# Working through binder mutants against a PAAR domain-containing protein

The target is a PAAR domain-containing protein from Sphingomonas.

Target sequence: MIPSPLVTLDAVAVCPHGGRIAATSRGRVRVGRVPVVTMFDPCLIAGCPFFVGDRPDPCVSVRWVGRTTRVLIGGQPAVLQAGAGIALNAGQVPAGPVTIVGGQTRVAGA

Starting binder, an 82-residue miniprotein: GFPYKDLSPKEISKELKKQVKKFRKAKSKKARKKIKKNIKILFRQMKKLGIEIKDEDAFIEDMAKNYEYFDGPEEFIFNIVQ

Computed backbone of the complex, before any changes:
Amino acid sequence: MIPSPLVTLDAVAVCPHGGRIAATSRGRVRVGRVPVVTMFDPCLIAGCPFFVGDRPDPCVSVRWVGRTTRVLIGGQPAVLQAGAGIALNAGQVPAGPVTIVGGQTRVAGA
Amino acid sequence: GFPYKDLSPKEISKELKKQVKKFRKAKSKKARKKIKKNIKILFRQMKKLGIEIKDEDAFIEDMAKNYEYFDGPEEFIFNIVQ
């Protein structure tokens, strides 16, 4: 298995419409000063401007797909930049992939 | 030589903090090089647990520069499910 960079709170990630991921952290493991995001950590999307016709239909949350299988942080897998995630609207309907456009590349995990 | 073998994630984190503290205080190039070597051995132990550090020299300098804010990996529960 090839390790992938871990997602940390300072990652820049966007939904297909330019909404930004707003992650939180409950763990104590950090890269530098910035906590690592785990599958337990809530991740919302802010500022998605998507409309269907006149009706707002923004992405509001993320379903992470890429996670570690060997590394656990507080009993939870860490989120990997590879495989990213799926942006979801308010109805929990998939709206497309989350794209990581910036983030630390120094610490990878499997 | 130092044989960091089969350390737990908690032991690795504890020893890493110790070595980085020593690295910050080391004044000679020779002492700093030796401490870096010890830290890289700990990185090899982390790799066995599934954590890999890219650009190790830069990461060591960053940890030393930001010592008061770096906790490092404090807890890894290594679980091989395969």

Both the structures and the effects of mutations described here were worked out by computer from modelled interfaces; nothing was measured in the lab.

## Helix 4 and its neighbors

The first mutant carried K47->S/K48->M/Y69->L, and it was computed to be about neutral. The starting binder, which was the current lead, had no trustworthy modelled placement on the target, and neither did this mutant. Two lysines in helix 2 lost their charge and a tyrosine in helix 4 lost its ring, but there were no reliable contacts to explain the result. None of the three was carried forward.

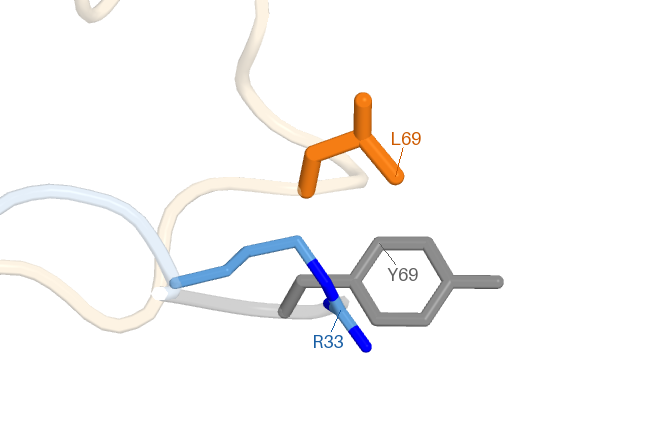
Y69->L on the binder, with the old side chain in gray, the new one in orange and target residue R33 in blue. Each close-up shows one of several predicted models, with close polar atoms joined by dashes; only those that persist from model to model count as bonds in the text.

Next came K54->Y/F59->W/F70->I, which was expected to reduce affinity. K54 sits in the loop after the binder's strand, F59 in helix 3 and F70 in helix 4. The placement was still unreliable, so the loss can't be pinned on any one of these aromatic and aliphatic swaps. The starting binder stayed the current lead.

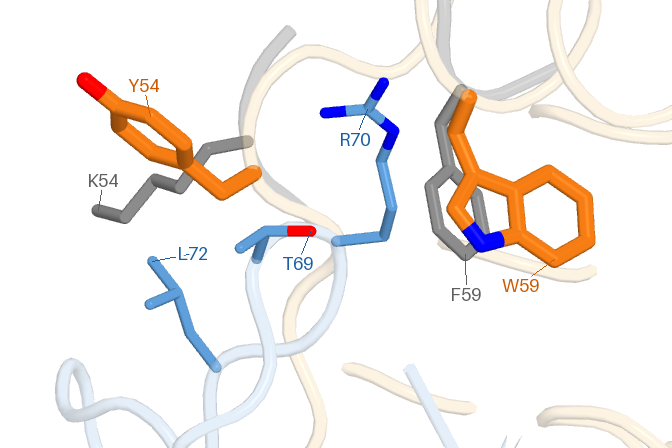
K54->Y and F59->W, with the old binder laid onto the new pose, near target residues T69, R70 and L72.

F59->W was then made alone, and by the model this mutant was less likely to bind. With a single mutation, the drop does belong to the tryptophan. It is the larger side chain, so poor fit is a fair guess, but without a dependable pose it is only a guess. F59 was kept.

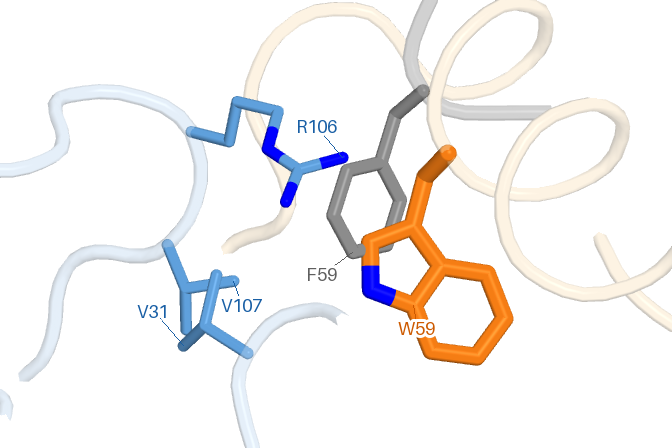
F59->W on the binder, near target residues V31, R106 and V107.

The mutant F76->R/F78->L/N79->T was computed to be unfavorable. All three positions are in helix 4, near the binder's C-terminus. The most drastic change was F76->R, which put a positive charge where a greasy ring had been. This target is rich in arginine, so repulsion may have contributed, though no reliable contact showed it. The current lead was unchanged.

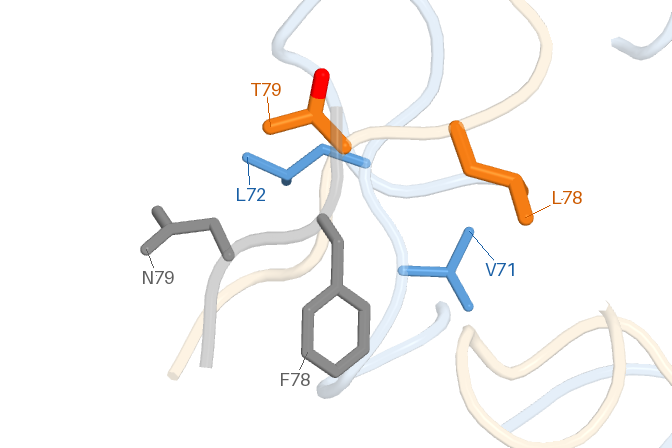
F78->L and N79->T, with the old binder laid onto the new pose, near target residues V71 and L72.

Another helix 4 set, Y69->E/E74->F/F78->K, was likewise expected to reduce affinity. It added an acid at 69, removed one at 74 and replaced a ring with a lysine at 78. Those changes pull in different chemical directions, and with no confident placement they could not be separated. None was kept.

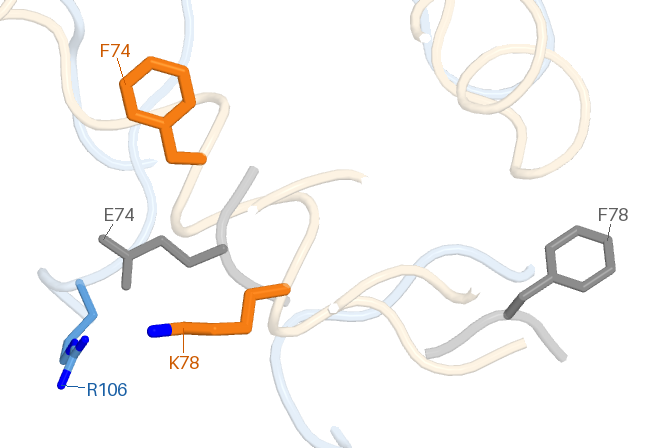
F78->K and E74->F, with the old binder laid onto the new pose, near target residue R106.

I51->T/D62->P/Y69->F was less likely to bind, by the model. I51 is in the binder's one strand, D62 in helix 3 and Y69 in helix 4. Proline fits poorly inside a helix, so D62->P may have disturbed the fold itself, but the contacts could neither confirm nor exclude that. The starting binder still led.

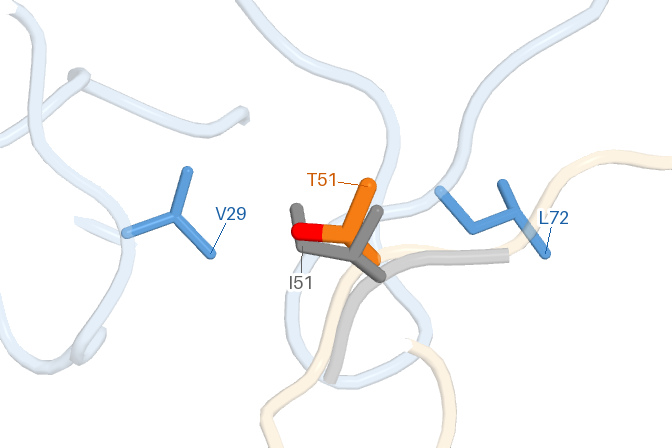
I51->T, with the old binder laid onto the new pose, near target residues V29 and L72.

I51->V/N66->S/E74->S was also computed to be unfavorable. These were gentler changes: a slightly smaller aliphatic in the strand, a serine in the loop before helix 4, and a serine in place of an acid within that helix. No dependable contact accounted for the result, and the mutations were dropped.

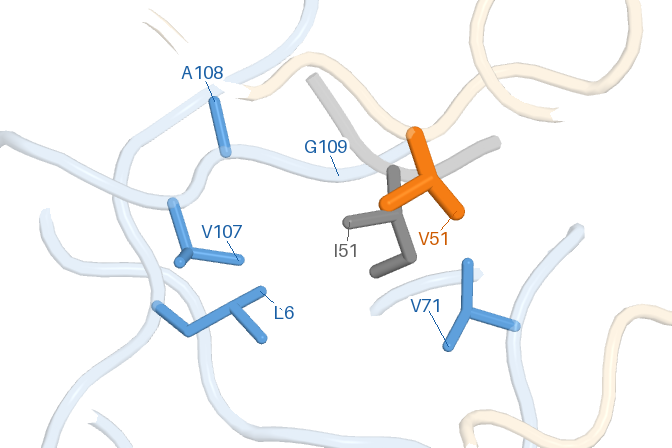
I51->V on the binder, near target residues L6, V71, V107, A108 and G109.

With I53->V/E74->L/N79->A, affinity was again expected to fall. I53 lies in the strand, the other two in helix 4. Two polar side chains were lost along with a little bulk in the strand, and the modelled placement was too uncertain to say which mattered. The current lead was still the starting binder.

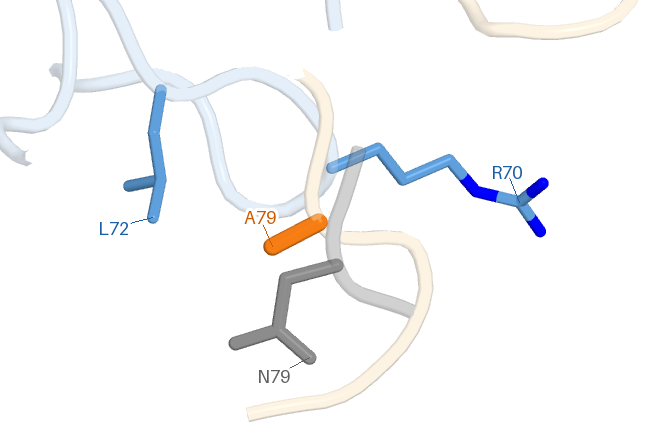
N79->A on the binder, near target residues R70 and L72.

## Helix 4 beside the R28–R30 loop

G72->H, made alone, was computed to be strongly favorable, and it became the current lead. G72 is near the start of helix 4 and had no reliable contact before. In the mutant, H72 rested against the target's R28. The histidine ring may have supplied a surface that glycine lacks, although one contact is a thin explanation for so large a predicted gain.

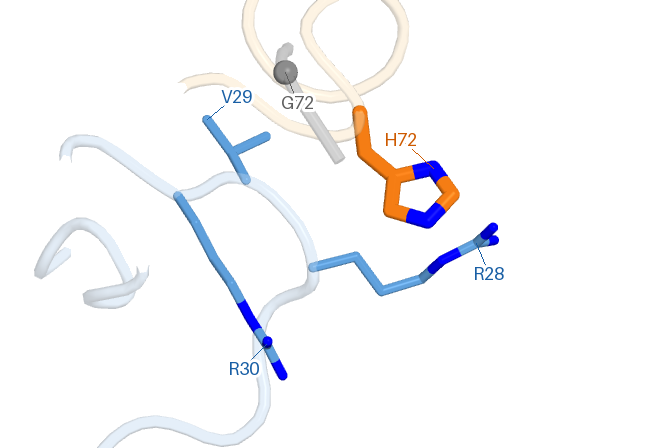
G72->H on the binder, near target residues R28, V29 and R30.

On that background, H72->G/P73->F/F76->L was expected to enhance affinity by another large step. It became the current lead, with glycine back at 72. The contact with R28 went, and G72 instead formed a backbone-to-backbone hydrogen bond with R30. P73 had touched nothing consistently, whereas F73 sat against V107. L76 kept the old phenylalanine's contacts with L6 and V29 but gave up I73. Elsewhere, Y69 gained R33, N79 gained I73 and V81 gained V71, while F70 lost V107 and I80 lost R70. A greasy ring meeting a valine at 73 is a plausible contributor, but the three mutations came together and can't be ranked.

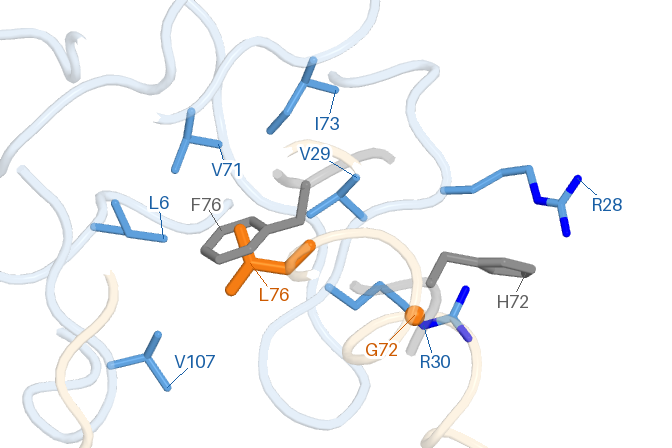
F76->L and H72->G, near target residues L6, R28, V29, R30, V71, I73 and V107.

## Helix 3 and the R106 side

A58->K/F59->Y/N79->G was far less likely to bind, by the model. Helix 3 faces R106, which A58 had only just reached; K58 brought a second positive charge close to it. Y59 kept the contacts of F59 with R106 and V107. In helix 4, G79 kept the backbone hydrogen bond with L72 but lost the side-chain contacts with L72 and I73. Contacts from Y69 to R33, G72 to R30 and L76 to L6 disappeared too. Charge repulsion at 58 probably hurt, but it shares the blame with the other changes. The current lead stood.

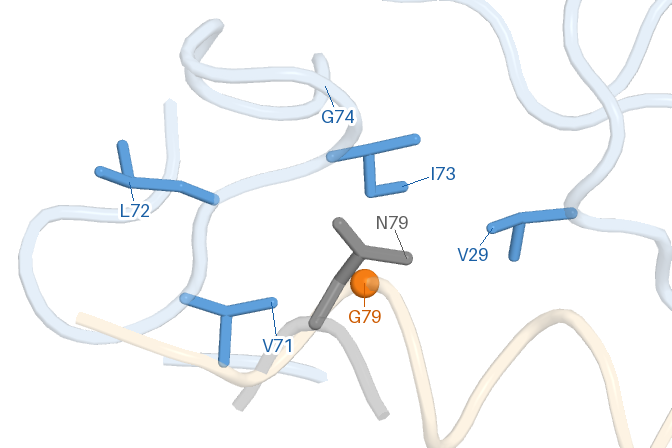
N79->G on the binder, near target residues V29, V71, L72, I73 and G74.

K48->R/E56->Q/Y67->F was computed to be favorable, and all three mutations were carried into the new current lead. Oddly, none of them changed its own contacts. Residue 48, at the end of helix 2, kept a hydrogen bond from its backbone to R70, while 56 and 67 had no steady contact before or after. What did change was next door: D55 now touched R106 and formed a salt bridge with it. Opposite charges make that a sensible gain, but the contacts don't show which mutation, if any, brought it about.

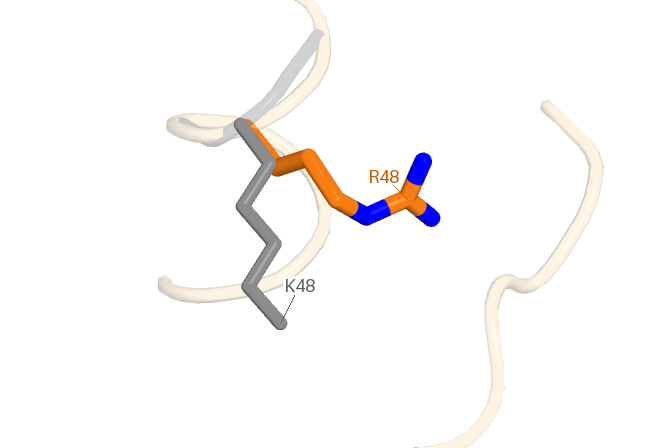
K48->R on the binder, where no target residue is close enough to be drawn.

## The strand, its loops and the helices behind it

G50->Q, a single mutation in the loop leading into the strand, was expected to reduce affinity greatly. The backbone hydrogen bond with the target's A110 survived, and Q50 even gained a contact with R70. In exchange, the backbone hydrogen bonds from R48 and L49 to R70 were lost, as was the D55 salt bridge with R106. Glutamine is much bulkier than glycine, so it probably disturbed this tight stretch. G50 was kept.

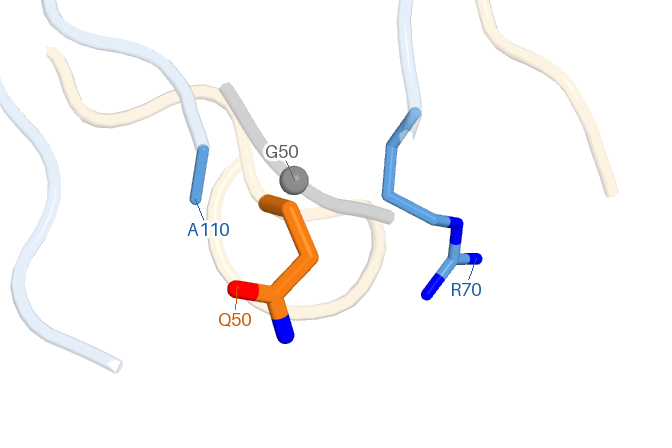
G50->Q on the binder, near target residues R70 and A110.

The mutant E52->T/K54->F/A58->E came out level with the current lead, so it was not adopted. Positions 52 and 54 kept their backbone hydrogen bonds with A108 and R106, and F54 also touched A108. E58 gained a salt bridge with R106, where alanine had barely reached. That extra pairing brought no computed benefit, perhaps because D55 and D62 already gave R106 acidic partners.

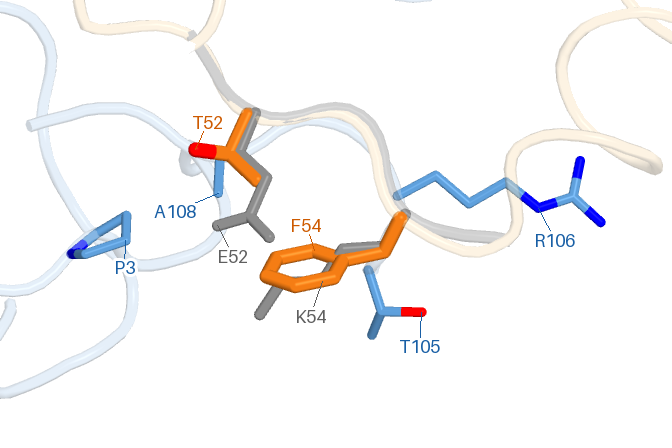
E52->T and K54->F, near target residues P3, T105, R106 and A108.

I51->L/E75->K/V81->L was computed to be strongly unfavorable. In the strand, L51 moved its contact from V71 to V107. In helix 4, E75 had touched R28 and V29 and held a salt bridge with R28; K75 still lay against R28, but with a like charge. After the helix, L81 kept its backbone hydrogen bond with R70 but touched only L72, where V81 had also covered R70 and V71. D55 lost R106 and Y69 lost G32. The charge reversal at 75 is the easiest loss to rationalize, though it was not tested alone. The current lead was unchanged.

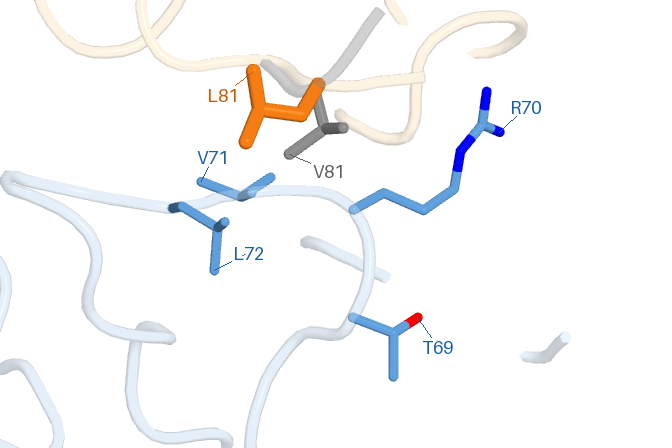
V81->L on the binder, near target residues T69, R70, V71 and L72.

E52->Y/D62->L/L76->F was far less likely to bind, by the model. Y52 kept the backbone hydrogen bond with A108 and added contacts with P3 and A108, and F76 regained I73. But L62 could only lie against G32 and R106, whereas D62 had formed a salt bridge with R106. The whole pose shifted, and the L49 bond to R70 and the D55 salt bridge went with it. Losing an acid beside an arginine probably counted against the mutant, but the shift blurs the individual effects. Nothing was carried forward.

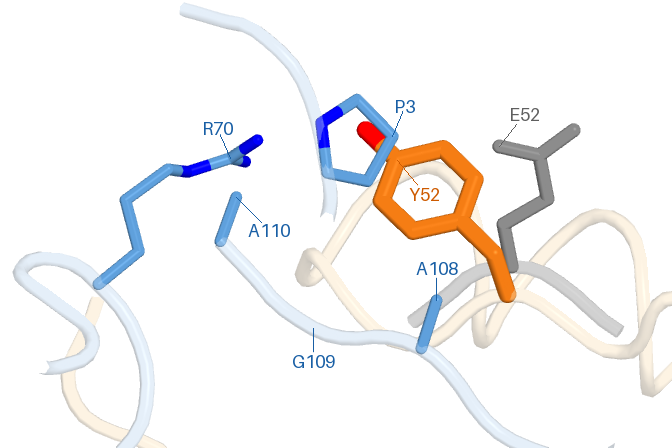
E52->Y on the binder, near target residues P3, R70, A108, G109 and A110.

F59->Y/Y69->F/N79->L was also expected to lower affinity by a wide margin. Y59 kept its contacts with R106 and V107. F69, without the tyrosine's hydroxyl, made only marginal contact with R30 and G32, where Y69 had lain against G32 and R33. L79 moved its backbone hydrogen bond from L72 to R70 and lost I73. The pose shifted again: F70 picked up V31 and V107, and D71 bonded to R30, but L49 lost R70 and D55 lost R106. The new contacts evidently did not compensate, and no single mutation can be blamed.

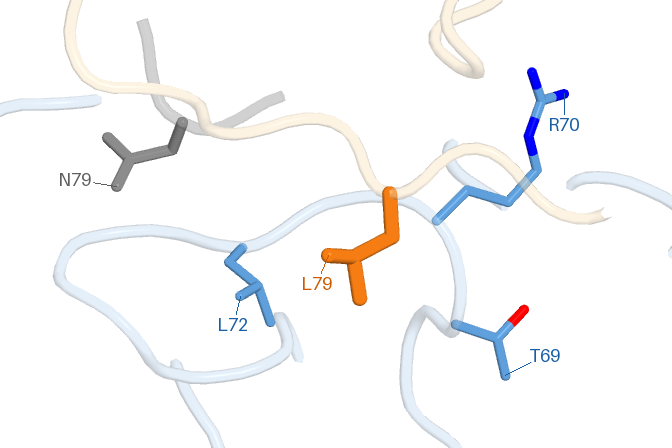
N79->L, with the old binder laid onto the new pose, near target residues T69, R70 and L72.

That left the K48->R/E56->Q/Y67->F mutant as the overall best. It also carries P73->F and F76->L, has the original glycine at 72, and was computed to be far more favorable than the starting binder, with a confident modelled interface.

Final binder: GFPYKDLSPKEISKELKKQVKKFRKAKSKKARKKIKKNIKILFRQMKRLGIEIKDQDAFIEDMAKNFEYFDGFEELIFNIVQ

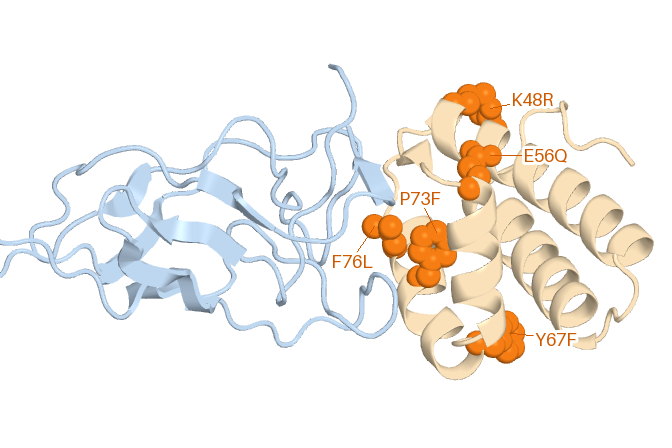
The whole final complex, with the target in pale blue, the binder in pale orange and the side chains that differ from the start as orange spheres.

## What this target wants from a binder

The predictions favor a strand whose backbone bonds to the target's end strand and its flanks, through G50, E52 and K54. Side chains at 52 and 54 looked replaceable in one neutral mutant, but 50 should stay glycine. I51 and I53 supply aliphatic contacts with V71 and V107, and no substitute tried there helped.

Around the target's arginines, acids suit the binder best: D55 and D62 near R106, and E75 near R28. Added lysines are best avoided there, though those at 58 and 75 were only tested in company. A further acid at 58 gained nothing.

Greasy side chains belong at 59, 73, 76 and 81. Phenylalanine is the safest choice at 59, since tryptophan alone was predicted to be worse and tyrosine appeared only in poor combinations. Leucine at 76 and valine at 81 look best so far, with less certainty. Y69 and N79 are also worth keeping, as no replacement improved the prediction. At 72, histidine helped the starting binder, yet glycine served the final one, so that choice depends on its surroundings.